Biochemist: The target is a DUF2829 domain-containing protein from Staphylococcus, and the binder is a nanobody.

The target sequence is: MNIQDATKLATKHLVTMTRSEWDTSHKTEILPTNDEFLQCIVVGKNGNSITKYWEPSANDLLADDWIVKGQE

The starting design is: QVQLVESGGGLVQPGGSLRLSCAASGFTFSLGVMIWVRQAPGKGPEWIAYIEKDGRIVRDDSTKGRFTISRDNAKNTLYLQMTSLKPEDTALYYCARLNSPYSGFSYRGPGTQVTVSS

This is the structural model for those sequences.
Amino acid sequence: MNIQDATKLATKHLVTMTRSEWDTSHKTEILPTNDEFLQCIVVGKNGNSITKYWEPSANDLLADDWIVKGQE
Amino acid sequence: QVQLVESGGGLVQPGGSLRLSCAASGFTFSLGVMIWVRQAPGKGPEWIAYIEKDGRIVRDDSTKGRFTISRDNAKNTLYLQMTSLKPEDTALYYCARLNSPYSGFSYRGPGTQVTVSS
Repeated sequence: MNIQDATKLATKHLVTMTRSEWDTSHKTEILPTNDEFLQCIVVGKNGNSITKYWEPSANDLLADDWIVKGQE
Repeated sequence: QVQLVESGGGLVQPGGSLRLSCAASGFTFSLGVMIWVRQAPGKGPEWIAYIEKDGRIVRDDSTKGRFTISRDNAKNTLYLQMTSLKPEDTALYYCARLNSPYSGFSYRGPGTQVTVSS
């Protein structure tokens, strides 16, 4: 799905989103938030975060391989 | 109405331990994404760890596993177990509920002060 649809689902279901490309490689996930201080939280492999803020590339914004994690 | 009330802070010596509690009311606790945040004097807020509704824990790498987040859904309480405390951990610690489905608005408690001093 595109980033807009993934973000809607991730915030609705209180879960992370990722790209399919990432899920088979470095396993980075994004927790989108509307909190002005927390913004979008980066979740690394095994739930550890090494960076606090997500800085997307244009390719990430345009990607159509977004998926939502942790949804049943 | 949503309320979050932190407790368990205080003055401790370096190397000490504290367990912080966050009592929650006014929402379905088990459906929330709950987070611990700290703010040292003169600095911006810094998230420490959060817990997803399914129990998956995400923690900031800078604490090196010294802090453990947990929750008890039966008691509507979020916990932060802190060990090996350092002077750099001195801050106001507060809990928050993230990602309100309606507005993305977060709710925060007033915080509990943790002071680590020799």

How does it sit on the target?

Structural biologist: It has no reliable predicted placement, so I can't assign it any contacts. All the structures and binding effects we discuss are inferred by computation rather than measured. Residues are numbered sequentially along each chain, without an antibody numbering scheme.

Biochemist: Take the binder's Leu98, in CDR3. With Leu98Arg, would the complex be more or less stable?

Structural biologist: Less stable, by prediction. The placement stays uncertain, so no contact explains the loss.

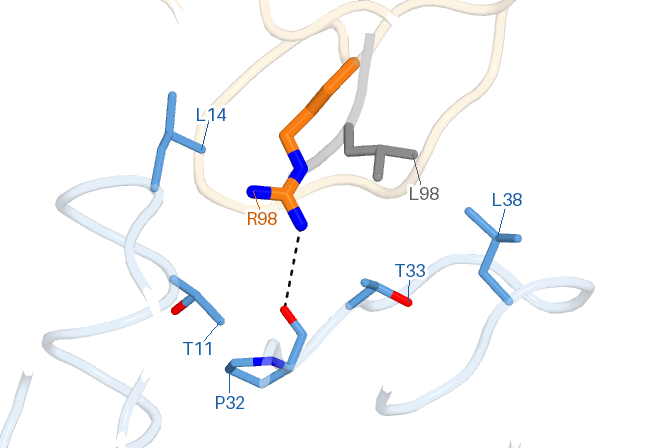
Leu98Arg, with the old side chain in gray, the new one in orange, and target Leu14, Thr33 and Leu38 in blue. These views use one predicted model apiece and draw its polar contacts as dashes; the description keeps to bonds found in a majority of the models.

Biochemist: Do Val58Thr in CDR2 and Asn99Asp and Gly104Ser in CDR3 together push affinity up or down?

Structural biologist: Down from the start, the prediction says. There is again no dependable pose, and the three effects can't be separated.

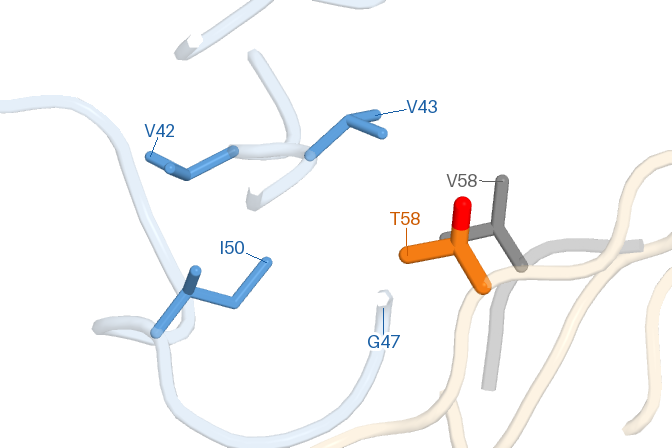
Val58Thr, with target Val42, Val43, Gly47 and Ile50.

Biochemist: How would you rate Val58Leu alone?

Structural biologist: Most likely harmful to predicted binding. Leucine stays hydrophobic but is longer and branches farther from the backbone. Without a settled pose, I can't tell whether that matters.

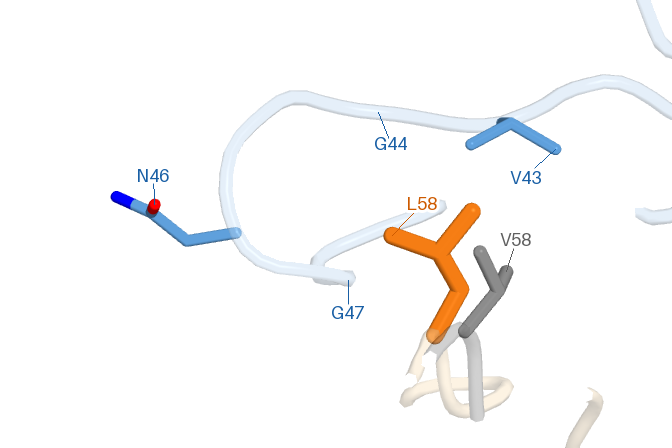
Val58Leu, with target Val43, Gly44, Asn46 and Gly47.

Biochemist: Is Arg56Tyr, in CDR2, tolerated without loss of affinity?

Structural biologist: No, computed affinity is lost. Removing the positive charge may be responsible, though the binder's position is unresolved.

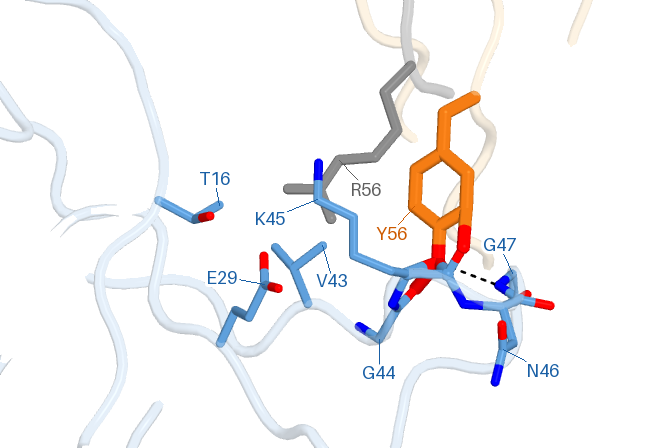
Arg56Tyr, with target Thr16, Glu29 and Val43.

Biochemist: Does a design with Arg56Phe, plus Ser103Asp and Ser106Gly in CDR3, hold on more tightly?

Structural biologist: Seemingly not; its modelled grip loosens. An aromatic ring again replaces the arginine, but with three substitutions and no trustworthy contacts I can't assign blame.

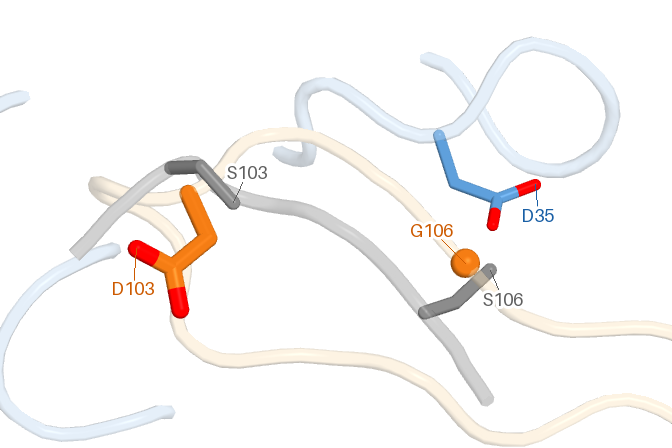
Ser106Gly and Ser103Asp, with target Asp35.

Biochemist: What's the binding outcome of Lys53Tyr and Ile57Pro in CDR2, together with Ser106Thr?

Structural biologist: A predicted reduction, with a placement too uncertain to explain it. The starting design remains the running best.

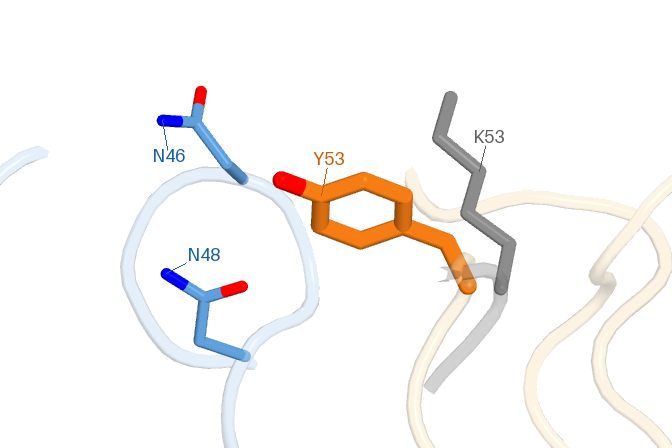
Lys53Tyr, with the old binder laid onto the new pose, beside target Asn46 and Asn48.

Biochemist: If Glu52Leu went into CDR2, would the complex be more or less stable?

Structural biologist: More stable, as computed, and this becomes the running best. The binder now takes a defined pose, with its Leu52 against target Val43. That hydrophobic strand residue probably suits leucine better than a carboxylate, which is costly to remove from water.

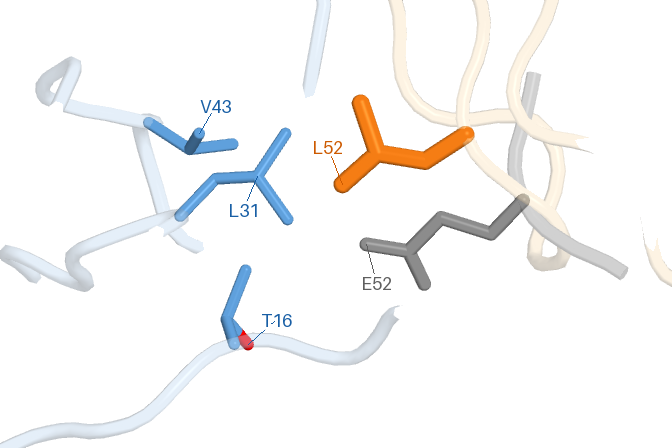
Glu52Leu, with target Thr16, Leu31 and Val43.

Biochemist: In that pose, binder Leu98 rests on target Leu14 and Thr33. Which way does Leu98Ala move affinity?

Structural biologist: Far down in the prediction, and the defined pose is lost. Alanine is presumably too short to fill the space against those residues, suggesting that this contact anchors CDR3.

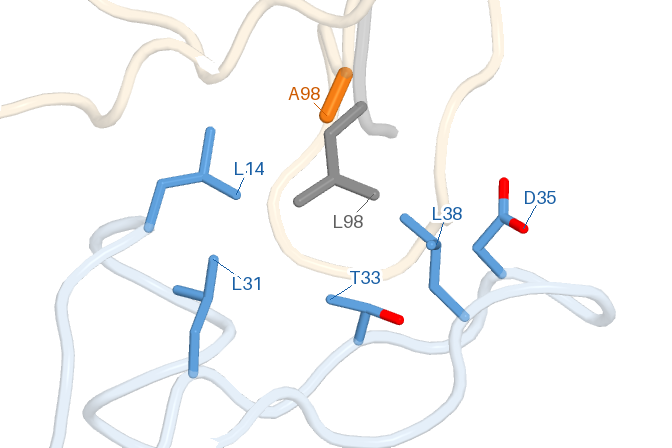
Leu98Ala, with target Leu14, Leu31 and Thr33.

Biochemist: Binder Tyr50, in CDR2, lies against target Leu38. How do you rate Tyr50Leu?

Structural biologist: Beneficial, by prediction, so it joins Leu52 in the running best. Leu50 packs against target Ile41 instead. A smaller aliphatic side chain may fit this hydrophobic strand better than tyrosine's ring and hydroxyl.

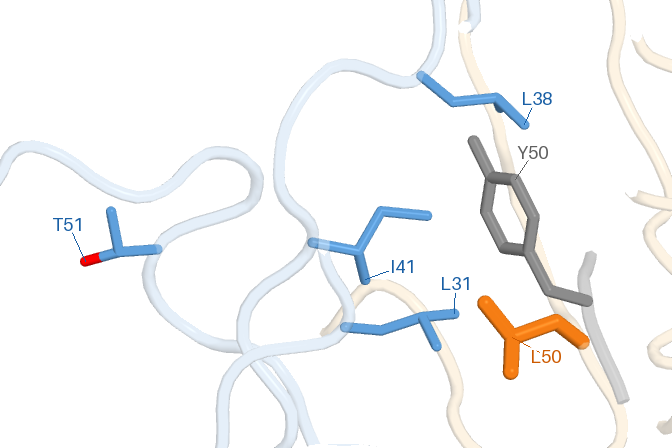
Tyr50Leu, with target Leu31, Leu38 and Ile41.

Biochemist: Binder Ile57 only grazes target Gly47. In CDR3, Pro101 brushes target Thr11 and Lys12, and Gly104 brushes target Asn34 and Asp35. Are Ile57Asn, Pro101Gln and Gly104Arg tolerated together?

Structural biologist: Yes, with predicted affinity about unchanged, and they aren't carried forward. Asn57 still grazes target Gly47. Gln101 packs against target Lys12 and makes a backbone-to-backbone hydrogen bond with target Thr11, as Arg104 does with target Glu36. Binder Ser106 adds a backbone hydrogen bond to target Asp35. These bonds may merely replace ones to water.

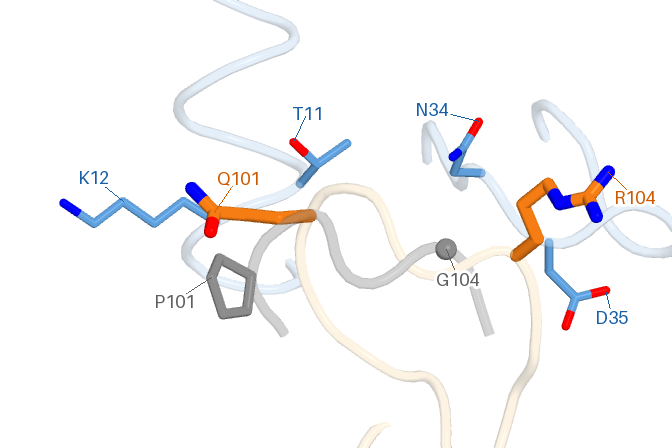
Pro101Gln and Gly104Arg, with target Thr11, Lys12, Asn34 and Asp35.

Biochemist: Binder Arg56 forms a salt bridge with target Glu29. Does the Arg56Gln variant hold on more tightly?

Structural biologist: Seemingly not; its computed grip loosens. Gln56 only skims target Val43 and Gly47. Glutamine is polar but neutral, so the missing charge pair is the likely cost.

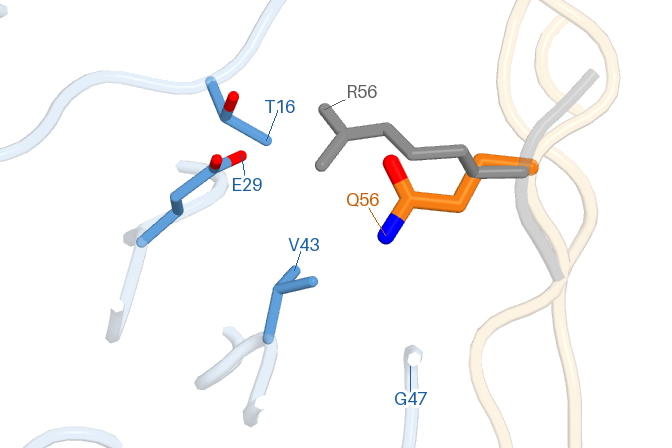
Arg56Gln, with target Glu29, Val43 and Gly47.

Biochemist: Back to binder Leu98, on target Leu14 and Thr33. What comes of Leu98Asn?

Structural biologist: A reduction in predicted binding. Asn98 keeps target Leu14 but loses Thr33. Elsewhere, binder Arg56 gains packing against target Gly47, and binder Ile57 a backbone hydrogen bond with target Asn48. Those apparently don't compensate for putting a polar amide on a largely hydrophobic patch.

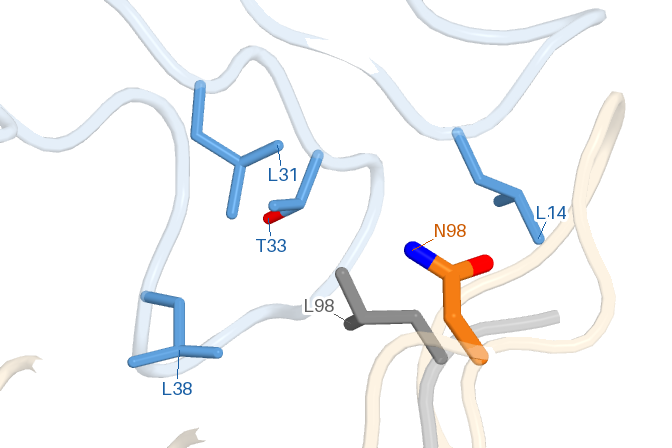
Leu98Asn, with target Leu14, Leu31, Thr33 and Leu38.

Biochemist: Next door, binder Asn99 hardly reaches target Leu14. Would Asn99Gly make the complex more or less stable?

Structural biologist: About equally stable, as modelled, so the running best stands. Gly99 has the same faint contact, suggesting that the asparagine side chain contributes little.

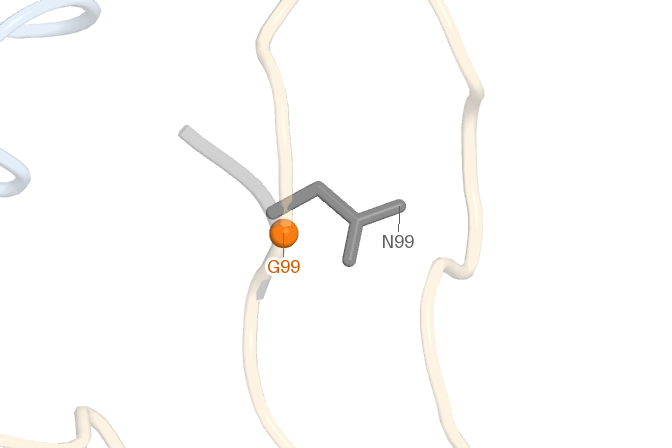
Asn99Gly, with no target residue close enough to be drawn.

Biochemist: Returning to the salt bridge with target Glu29, does Arg56His push affinity up or down?

Structural biologist: Down, by prediction. His56 keeps no consistent contact with the target. Histidine is shorter and mostly uncharged, and the losses with glutamine and tyrosine also fit a need for arginine's reach and charge.

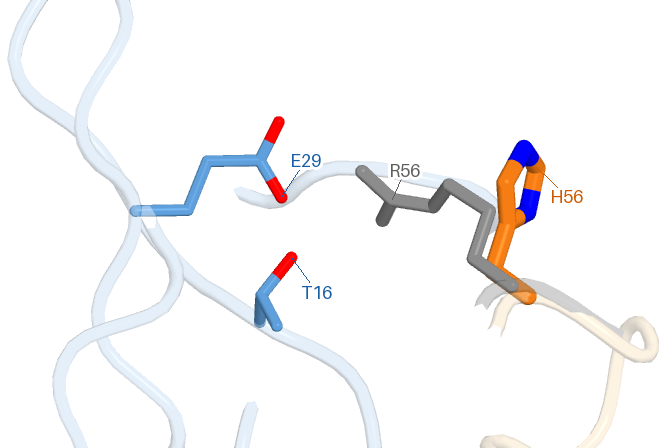
Arg56His, with target Thr16 and Glu29.

Biochemist: Binder Leu50 sits on target Ile41, while Asn99 lightly touches target Leu14, and Pro101 target Thr11 and Lys12. Rate Leu50Ile, Asn99Gly and Pro101Asp together.

Structural biologist: Most likely beneficial to computed binding, and all three enter the running best. Ile50 stays on target Ile41, Gly99 grazes target Leu14, and Asp101 grazes target Thr11. The binder's framework Asp61 gains packing and a hydrogen bond with target Asn48, which may help. Asn99Gly is neutral alone, but I can't credit either of the other two individually.

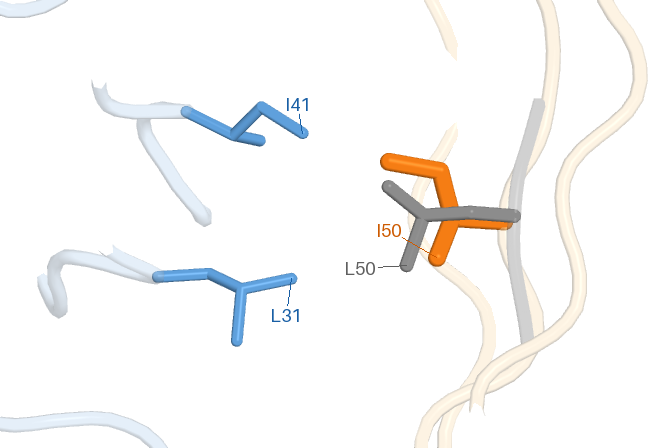
Leu50Ile, with target Leu31 and Ile41.

Biochemist: Now binder Ile50 meets target Ile41, Lys53 hydrogen-bonds to the backbone of target His13, and Leu98 nestles against target Leu14, Leu31 and Thr33. Are Ile50Val, Lys53Val and Leu98Tyr tolerated?

Structural biologist: Yes, with expected affinity about the same, though they aren't kept. Val50 scarcely reaches target Ile41, and Val53 trades the hydrogen bond for packing against target Leu14. Tyr98 contacts target Leu14 and Thr33 and hydrogen-bonds to the backbone of target Pro32, while binder Val33 picks up target Leu31. Gains and losses may cancel.

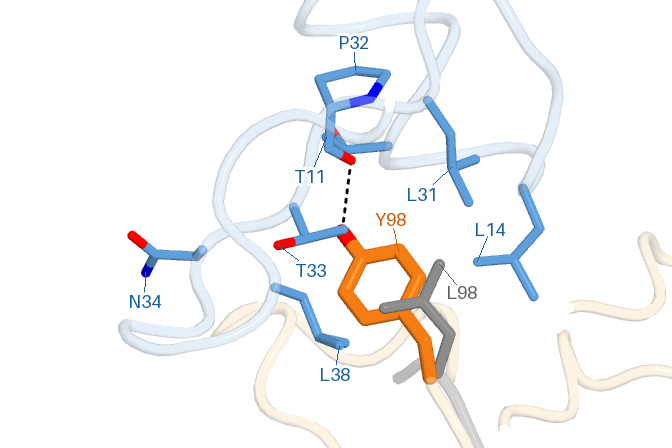
Leu98Tyr, with target Leu14, Leu31, Pro32 and Thr33.

Biochemist: In CDR1, Ile35 leans on target Leu38. In CDR3, Ser100 skims target Lys12 and Leu14, and Phe105 skims target Asp35. Do Ile35Pro, Ser100Gly and Phe105Trp tighten the hold?

Structural biologist: Seemingly not; the predicted hold weakens. Pro35 keeps target Leu38, Gly100 brushes target Thr11, Lys12 and Leu14, and Trp105 packs against target Asp35 and Leu38, hydrogen-bonding to the former. Binder Val33 and Leu52 gain packing against target Leu14 and Val43 respectively. However, binder Asp61 loses target Asn48, and binder Leu98 loses target Leu31. Proline might disturb its strand, but its effect isn't isolated.

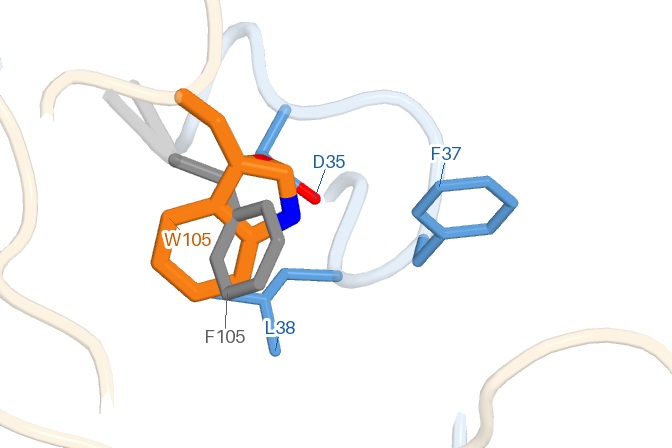
Phe105Trp, with target Asp35, Phe37 and Leu38.

Biochemist: Given that light contact between binder Phe105 and target Asp35, what's the outcome of Phe105Asn alone?

Structural biologist: A reduction in modelled binding. Asn105 makes no lasting target contact, but losing so faint a touch hardly explains the result. The ring may support the shape of CDR3.

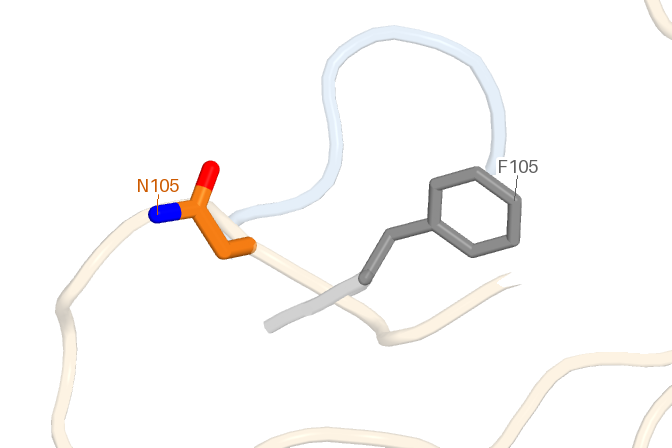
Phe105Asn, with the old binder laid onto the new pose and no target residue near enough to be drawn.

Biochemist: Binder Lys53 donates a hydrogen bond to the backbone of target His13. With Lys53Gln, is the complex more or less stable?

Structural biologist: About equally stable by prediction, so lysine stays. Gln53 only brushes target His13, Leu14 and Val15, which suggests that the hydrogen bond is worth little.

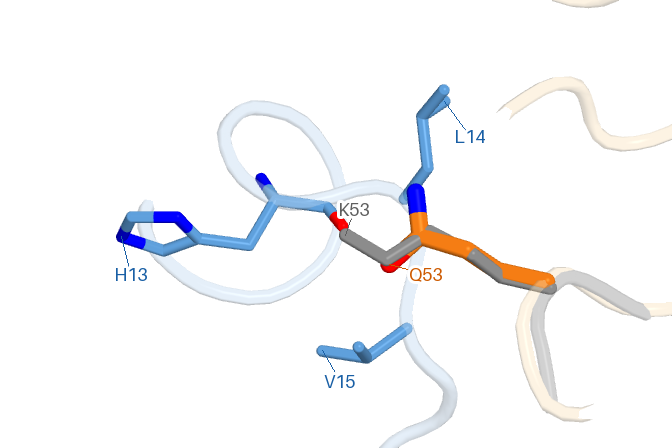
Lys53Gln, with target His13, Leu14 and Val15.

Biochemist: Which design is best overall?

Structural biologist: The one carrying Tyr50Ile, Glu52Leu, Asn99Gly and Pro101Asp relative to the start. Its predicted binding is far better, and its interface is modelled with moderate confidence.

Its sequence is: QVQLVESGGGLVQPGGSLRLSCAASGFTFSLGVMIWVRQAPGKGPEWIAIILKDGRIVRDDSTKGRFTISRDNAKNTLYLQMTSLKPEDTALYYCARLGSDYSGFSYRGPGTQVTVSS

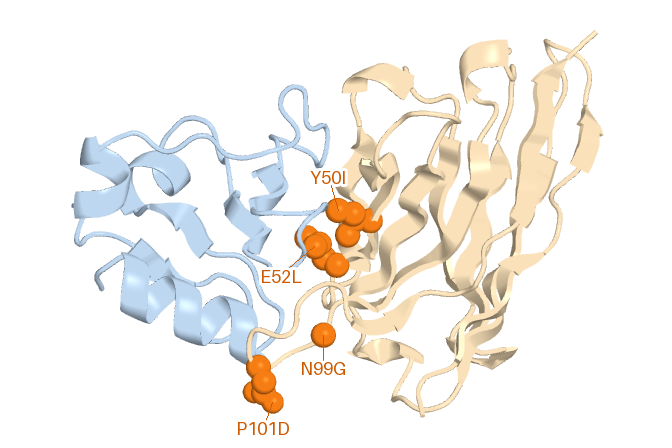
The whole final complex, with the target in pale blue, the binder in pale orange, and side chains that differ from the start as orange spheres.

Biochemist: So what does this target want from a binder?

Structural biologist: The predictions favor hydrophobic packing supported by salt bridges. Binder Ile35, Ile50 and Val58 cover target Leu38, Ile41 and Val43 respectively, and binder Leu98 covers target Leu14, Leu31 and Thr33. Binder Arg59 pairs its backbone with target Gly47 and Ser49, and binder Tyr102 meets target Lys8 and Asn34.

The framework takes part too, although no substitution tests it. Its Trp47 lies against target Ile41, Ser49, Lys52 and Tyr53, its Pro45 against target Phe37, and its Asp61 along target Asn48 to Ile50. Its Glu46 and Asp60 both form salt bridges with target Lys52.

In choosing binder side chains, the predictions favor leucine or isoleucine at 50, and leucine over glutamate at 52, although that leucine's contact with target Val43 doesn't persist in the final model. They also favor arginine at 56 to pair with target Glu29, a bulky hydrophobic residue at 98, and keeping Val58 and Phe105. Positions 53 and 99 look more forgiving. They disfavor a neutral residue at 56 and a small or strongly polar one at 98, and they don't reward extra hydrogen bonds for their own sake.